The binder covered a surface of a bacterial histidine kinase built mostly from strands, where aromatic and other nonpolar side chains lay among serines and glutamates. It was an 86-residue minibinder that met this surface with its second and third helices.

Target sequence: MYEDRQGNIWFSSEGYGVYRYDGSSLRNYSTKQGLGVLAVQTIHQDREGRMWFGGGGGLYRLEGDTMKQVERNGPWR

Starting binder: SREERREREEILREMERLAEEFAEVARRLGREDDPEAREVARLLYEQVRQAKRRRLSLARLRRQLRLFRRFYRHEMRTFFGIEVRQ

Computed backbone of the complex, before any changes:
Amino acid sequence: MYEDRQGNIWFSSEGYGVYRYDGSSLRNYSTKQGLGVLAVQTIHQDREGRMWFGGGGGLYRLEGDTMKQVERNGPWR
Amino acid sequence: SREERREREEILREMERLAEEFAEVARRLGREDDPEAREVARLLYEQVRQAKRRRLSLARLRRQLRLFRRFYRHEMRTFFGIEVRQ
């Protein structure tokens, strides 16, 4: 579980991708939202407020309502 | 150390107890077949399983318990109108 700076709680769920809990509802991000891994092991918010998701199949960044795969530039900040 | 191992075990047992309590309250109130309550119960149990499997540092495990309790308290109030004090 990971808390972002806006107070959302992020969960990874094997086979289901990730969930965001904003205090009233759960939102799921799966392959339908472009998340190419369903076993997310790392969740991180960078200094610019961007959300990053990592697992055995790659590194992803949330952009609006979709996940985009990112190469080379991981959450090294 | 033995003290860190004991605290780690206590945290994991507390997380599991809270997951079991959510599911038990749902059953007592006739809500065990509510799809949304079942999703929350599944997520609570899965966080316990992940915490057991990952072998997090004690500092990270303490943070997990804080977030887990916050989510649990919100869901107990949301689904059952129960205010949980900690």
């Amino acid at each position: 579980m990971y808390e972002d700076r806006q107070g959302n709680i992020w969960f990874s769920s094997e086979g289901y991708g990730v969930y965001r809990y904003d205090g009233s509802s759960l939102r799921n991000y799966s392959t339908k939202q472009g998340l190419g891994v369903l076993a997310v092991q790392t969740i991180h918010q960078d200094r610019e407020g961007r959300m990053w998701f990592g697992g055995g199949g790659g590194l992803y960044r949330l952009e609006g309502d979709t996940m985009k795969q990112v190469e080379r530039n991981g959450p090294w900040r | 150390s033995r003290e860190e191992r004991r605290e780690r075990e206590e945290i994991l047992r507390e997380m599991e107890r809270l997951a079991e309590e959510f599911a038990e309250v749902a059953r007592r109130l006739g809500r065990e077949d509510d799809p949304e309550a079942r999703e929350v119960a599944r997520l609570l149990y899965e966080q316990v399983r992940q915490a057991k499997r990952r072998r997090l540092s004690l500092a990270r495990l303490r943070r997990q318990l804080r977030l887990f309790r916050r989510f649990y308290r919100h869901e107990m109030r949301t689904f059952f109108g129960i205010e949980v004090r900690q």

All structures, and every gain, loss or lack of change described here, were computed rather than measured. Each step was compared with the reference, meaning the best design up to that point.

## Step 1: V25A and Q64W

V25A with Q64W increased predicted affinity and became the reference. Binder position 25, in helix 1, made no lasting target contact either way. In helix 3, Trp64 kept the packing and backbone hydrogen bond that Gln64 had made with target Met1. The broad ring may have covered the methionine better, but neither swap was tested alone. Binder Glu46 lost its hydrogen bond to target Ser13.

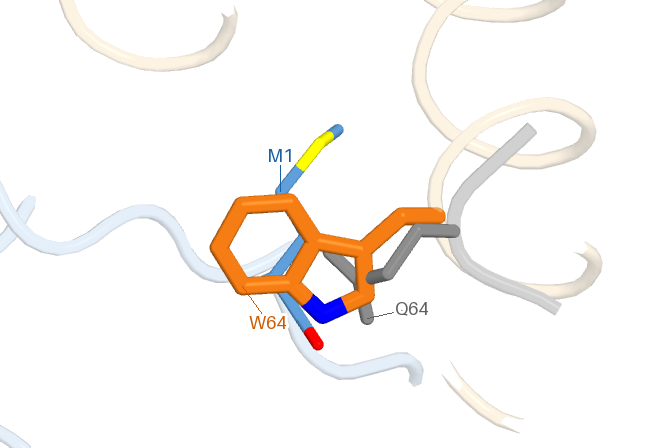
Q64W beside target Met1, with the old side chain in gray, the new one in orange and target residues in blue. The close-ups each come from a single predicted structure, whose polar contacts are dashed; the text counts only contacts that most of the models share.

## Step 2: R42Q and R49K

With R42Q and R49K, both in helix 2, predicted binding was reduced. Arg42 had hydrogen-bonded to target Ser13 and Tyr19 and lain against Tyr16, whereas Gln42 only grazed Tyr16. Lys49 kept the positive charge of Arg49 but not its salt bridge to target Glu14. Arginine's reach and broad hydrogen-bonding tip may have mattered at either site.

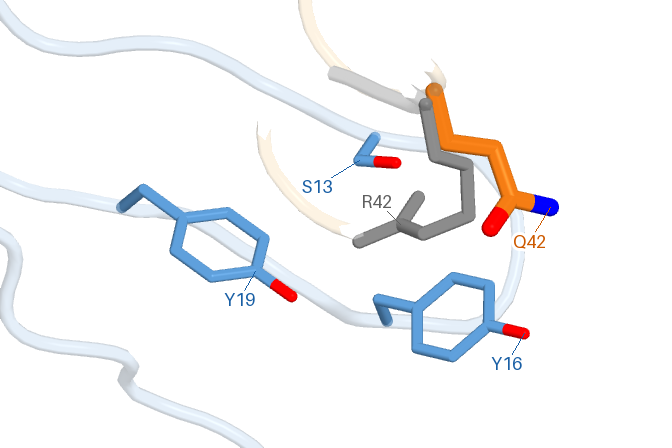
R42Q with target Ser13, Tyr16 and Tyr19.

## Step 3: V40W and E46H

V40W and E46H brought a large predicted loss. Binder Val40 had only brushed target Leu26, while Glu46 had rested on target Ser13 and bonded to the backbone of Glu14. The variant could not be placed reliably, so its contacts offered no explanation.

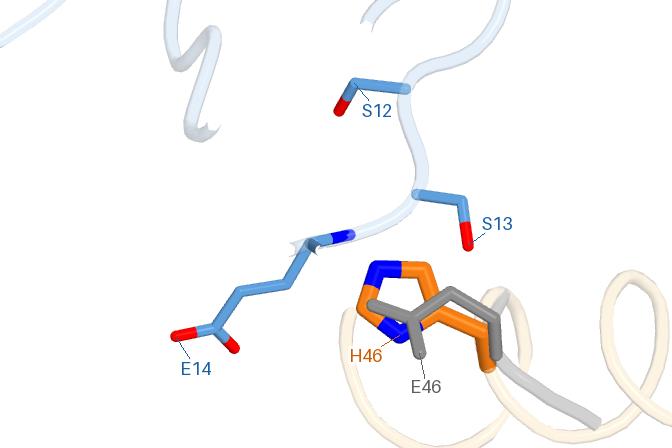
E46H near target Ser12, Ser13 and Glu14.

## Step 4: R49H and L67N

The design carrying R49H and L67N ranked lower. His49 gave up the salt bridge to target Glu14. In helix 3, Leu67 had touched target Met1, Tyr2, Glu3 and Ile9, but polar Asn67 reached only Met1 and Ile9. New hydrogen bonds from binder Glu46 and His74 apparently did not compensate, and binder Leu43 and Glu75 also lost contacts.

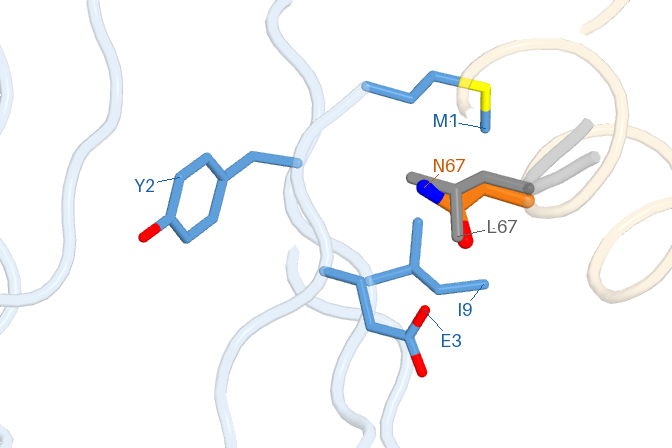
L67N among target Met1, Tyr2, Glu3 and Ile9.

## Step 5: R49D and R70Y

Predicted affinity decreased sharply with R49D and R70Y, and no dependable binding geometry emerged. Arg70, in helix 3, had formed a salt bridge with target Glu3, bonded to the Gly7 backbone and lain along Ile9. Tyrosine could not supply that charge, and aspartate at 49 might have repelled target Glu14.

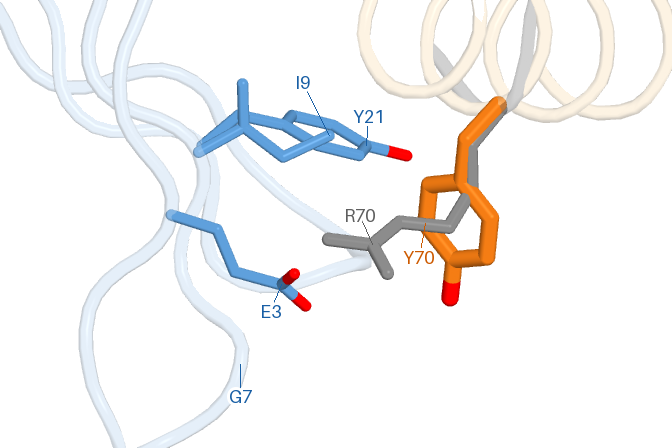
R70Y, overlaid on the earlier design's pose, with target Glu3, Gly7, Ile9 and Tyr21.

## Step 6: V40I and R42Y

V40I together with R42Y ranked far lower. Ile40 skimmed target Leu26 much as valine had. Tyr42 still lay against target Tyr16 but lacked the hydrogen bonds to Ser13 and Tyr19, suggesting that packing alone was insufficient there. Binder Glu39 and Leu43 lost some packing too, though His74 gained a hydrogen bond to target Tyr21.

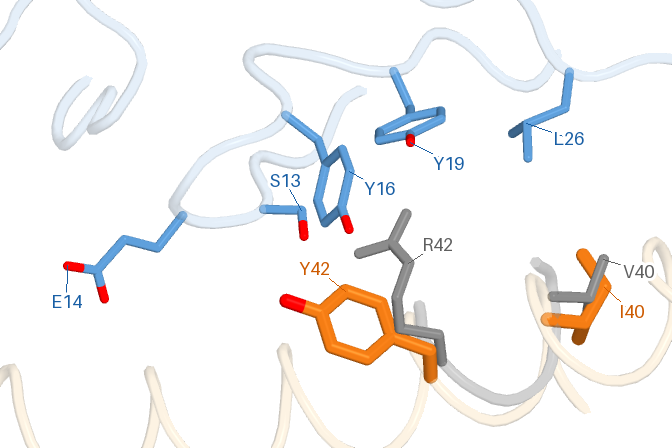
R42Y and V40I with target Ser13, Glu14, Tyr16, Tyr19 and Leu26.

## Step 7: Q50E and F68Y

Q50E and F68Y produced a predicted loss. Gln50, in helix 2, had hydrogen-bonded to both the backbone and side chain of target Ser12. Glu50 lost these bonds and put a negative charge near target Glu14. Since Tyr68 rested on target Met1 as Phe68 had, Q50E seemed the likelier cause.

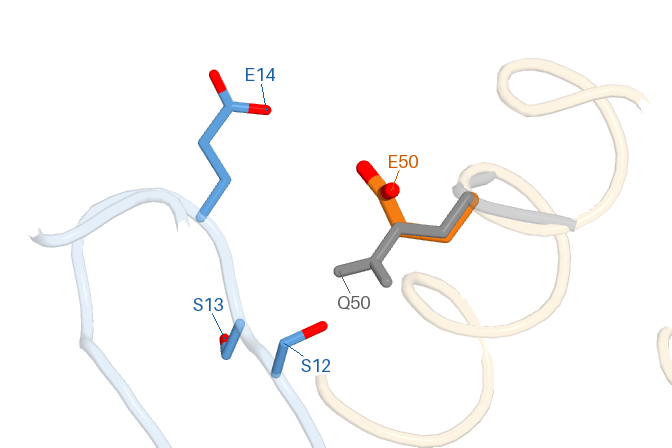
Q50E near target Ser12, Ser13 and Glu14.

## Step 8: R70A and E75D

Predicted binding was greatly reduced by R70A and E75D, and the binder's placement became uncertain. Alanine was too short and uncharged to take over the hold of Arg70 on target Glu3, Gly7 and Ile9. Glu75, also in helix 3, had touched and hydrogen-bonded to target Tyr21, which a shorter acid may have done less well.

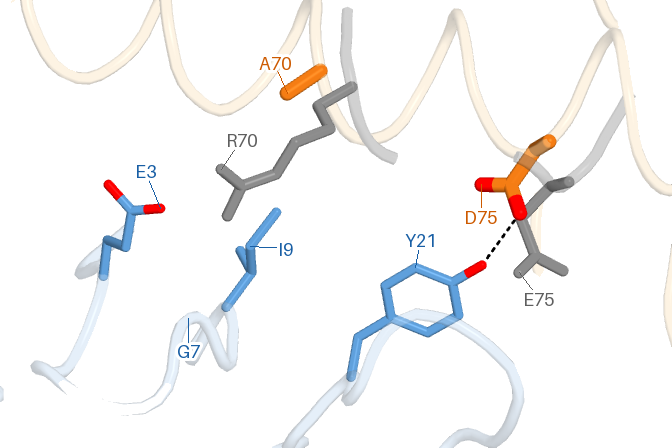
R70A and E75D with target Glu3, Gly7, Ile9 and Tyr21.

## Step 9: R54E and L67F

R54E and L67F led to a steep decrease in predicted affinity, with no trustworthy model of the complex. Arg54, in a binder loop, had hydrogen-bonded to the backbone of target Gln41, and glutamate could not act as a donor in its place. Phenylalanine may also have been too bulky for the space Leu67 filled.

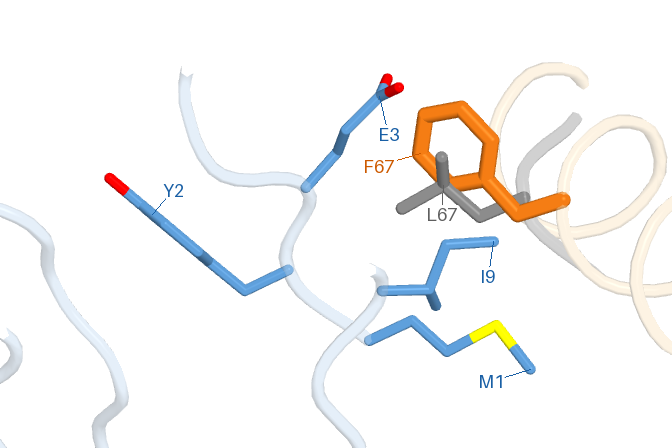
L67F with target Met1, Tyr2, Glu3 and Ile9.

## Step 10: L67F and F71Y

Paired with F71Y, L67F ranked far below the reference. Phe71, in helix 3, had nestled among target Phe11, Tyr21 and Leu26, a largely nonpolar site where a hydroxyl could be costly to bury. The variant's position was unresolved, and since L67F had already accompanied a large loss, the effect of Tyr71 remained unclear.

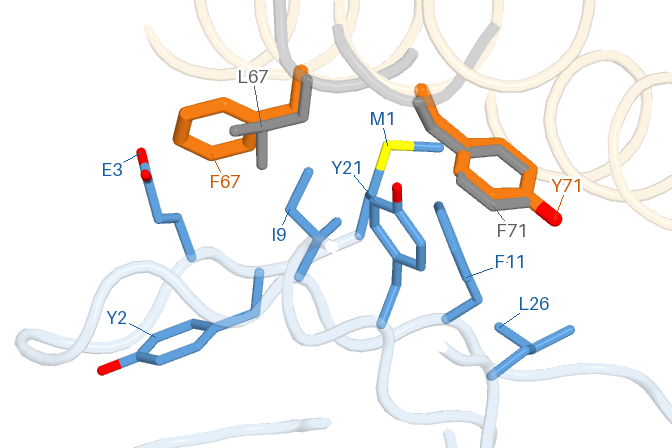
L67F and F71Y with target Met1, Tyr2, Glu3, Ile9, Phe11, Tyr21 and Leu26.

## Step 11: F68H and F71L

F68H with F71L gave a large predicted loss and no reliable arrangement of the chains. Histidine put a more polar ring where Phe68 had met target Met1. Leucine kept position 71 nonpolar, but may have filled the site between target Phe11, Tyr21 and Leu26 less well than a flat ring.

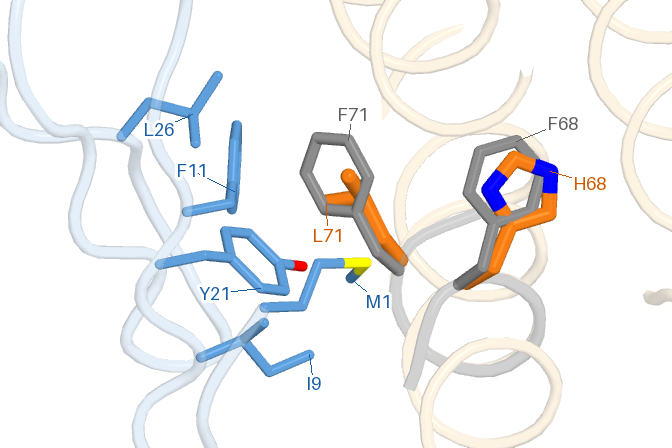
F71L and F68H with target Met1, Ile9, Phe11, Tyr21 and Leu26.

## Step 12: R42F and E75V

After R42F and E75V, predicted affinity fell substantially. Phe42 still contacted target Tyr16, and Val75 still contacted Tyr21, but the hydrogen bonds from both positions were gone. The pattern at 42 echoed step 6, again suggesting that a ring could not replace arginine's polar contacts.

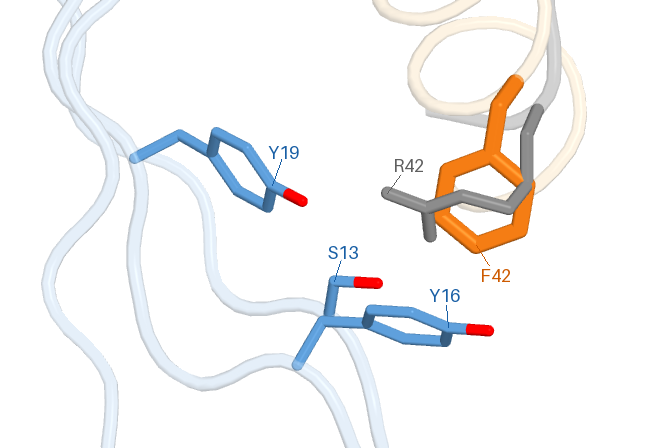
R42F with target Ser13, Tyr16 and Tyr19.

## Step 13: E16A and E46D

E16A and E46D improved predicted binding, and this design became the reference. Binder position 16, in helix 1, had no persistent target contact before or after. Glu46 had bonded to the backbone of target Glu14, but at the price of bringing like charges together. The shorter Asp46 gave up that bond, avoided the close approach and hydrogen-bonded to target Ser13. This plausibly explained the gain, although E16A could have contributed.

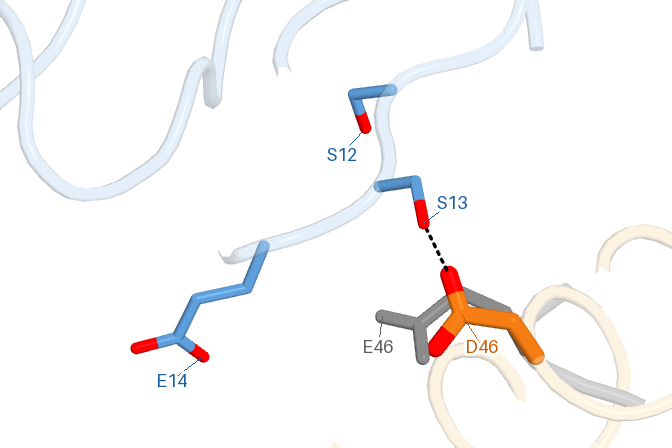
E46D near target Ser12, Ser13 and Glu14.

## Step 14: E75N and T78Q

With E75N and T78Q the design ranked higher, and both swaps were carried forward. Asn75 stayed against target Tyr21 without the hydrogen bond of Glu75, so that bond appeared dispensable. Further along helix 3, Thr78 had made no lasting contact, while the longer Gln78 reached the backbone of target Ser24 with a hydrogen bond. That may have outweighed the packing lost between binder Glu39 and target Tyr19, and between binder Gln47 and target Met1.

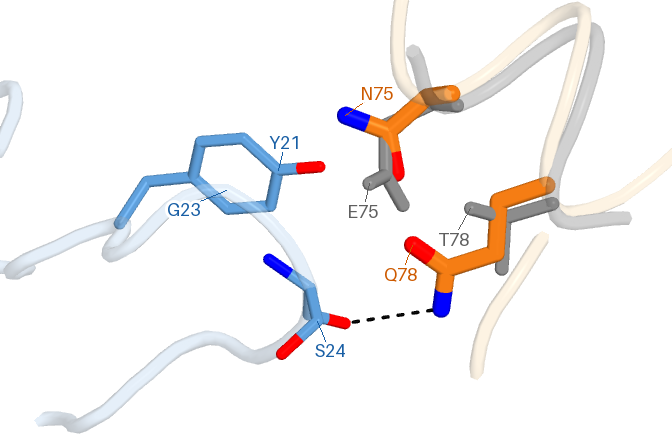
E75N and T78Q with target Tyr21, Gly23 and Ser24.

## Step 15: V40A and H74N

V40A and H74N left predicted binding essentially unchanged, so the reference stayed. Ala40 lost valine's marginal touch on target Leu26, and Asn74 lay against target Tyr21 as His74 had. Binder Glu39 and Gln47 recovered their packing, while Leu43 lost contact with target Phe11. Both swapped positions seemed to tolerate these smaller residues.

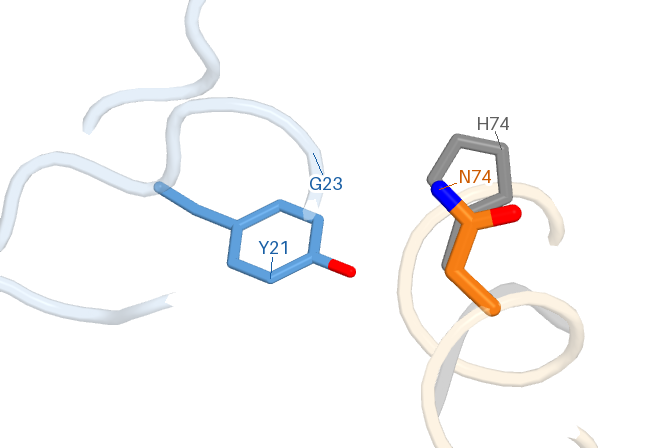
H74N beside target Tyr21 and Gly23.

## Step 16: V40T and F71G

V40T and F71G decreased predicted affinity markedly, and the binder found no well-defined position. Threonine made the marginal contact site at 40 more polar. Glycine removed the whole ring that had met target Phe11, Tyr21 and Leu26, and could also have loosened helix 3, making it the more probable cause.

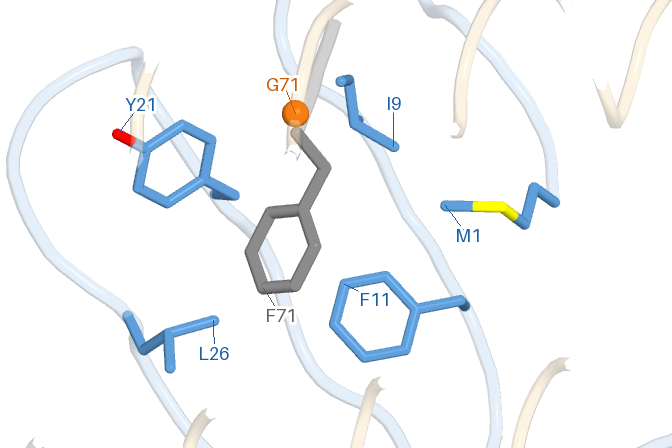
F71G, overlaid on the earlier design's pose, with target Met1, Ile9, Phe11, Tyr21 and Leu26.

## The final design

The best design came from step 14 and carried E16A, V25A, E46D, Q64W, E75N and T78Q. It ranked far above the start, and its interface was predicted with confidence.

Final binder: SREERREREEILREMARLAEEFAEAARRLGREDDPEAREVARLLYDQVRQAKRRRLSLARLRRWLRLFRRFYRHNMRQFFGIEVRQ

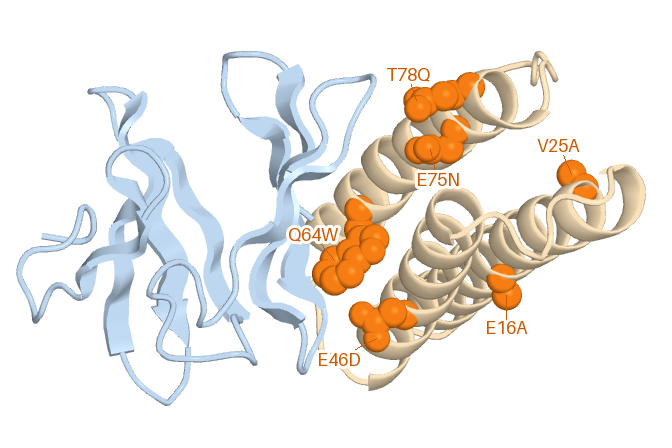
The final complex, with the target in pale blue, the binder in pale orange and side chains that differ from the start as orange spheres.

## What the predictions favored

Because swaps came in pairs, these preferences were inferences. The predictions favored a nonpolar center: binder Phe71 against target Phe11, Tyr21 and Leu26, with Leu43 alongside, Leu67 over Met1 and Ile9, and aromatic rings at 64 and 68 on Met1.

Around it, they favored long, positive side chains: binder Arg42 for target Ser13, Tyr16 and Tyr19, and Arg70 for Glu3, Gly7 and Ile9. Binder Arg53 and Arg66 made further salt bridges with target Glu14 and Glu3 in the final model. Neutral amides suited the target's serines, with Gln47 and Gln50 at Ser12 and Gln78 at Ser24, while the short Asp46 suited Ser13. Binder positions 74 and 75 accepted asparagine against target Tyr21.

The changes to avoid, as predicted, were replacing Arg42, Arg49, Arg54 or Arg70, altering the size or polarity of Leu67 or Phe71, and bringing a negative charge close to target Glu14.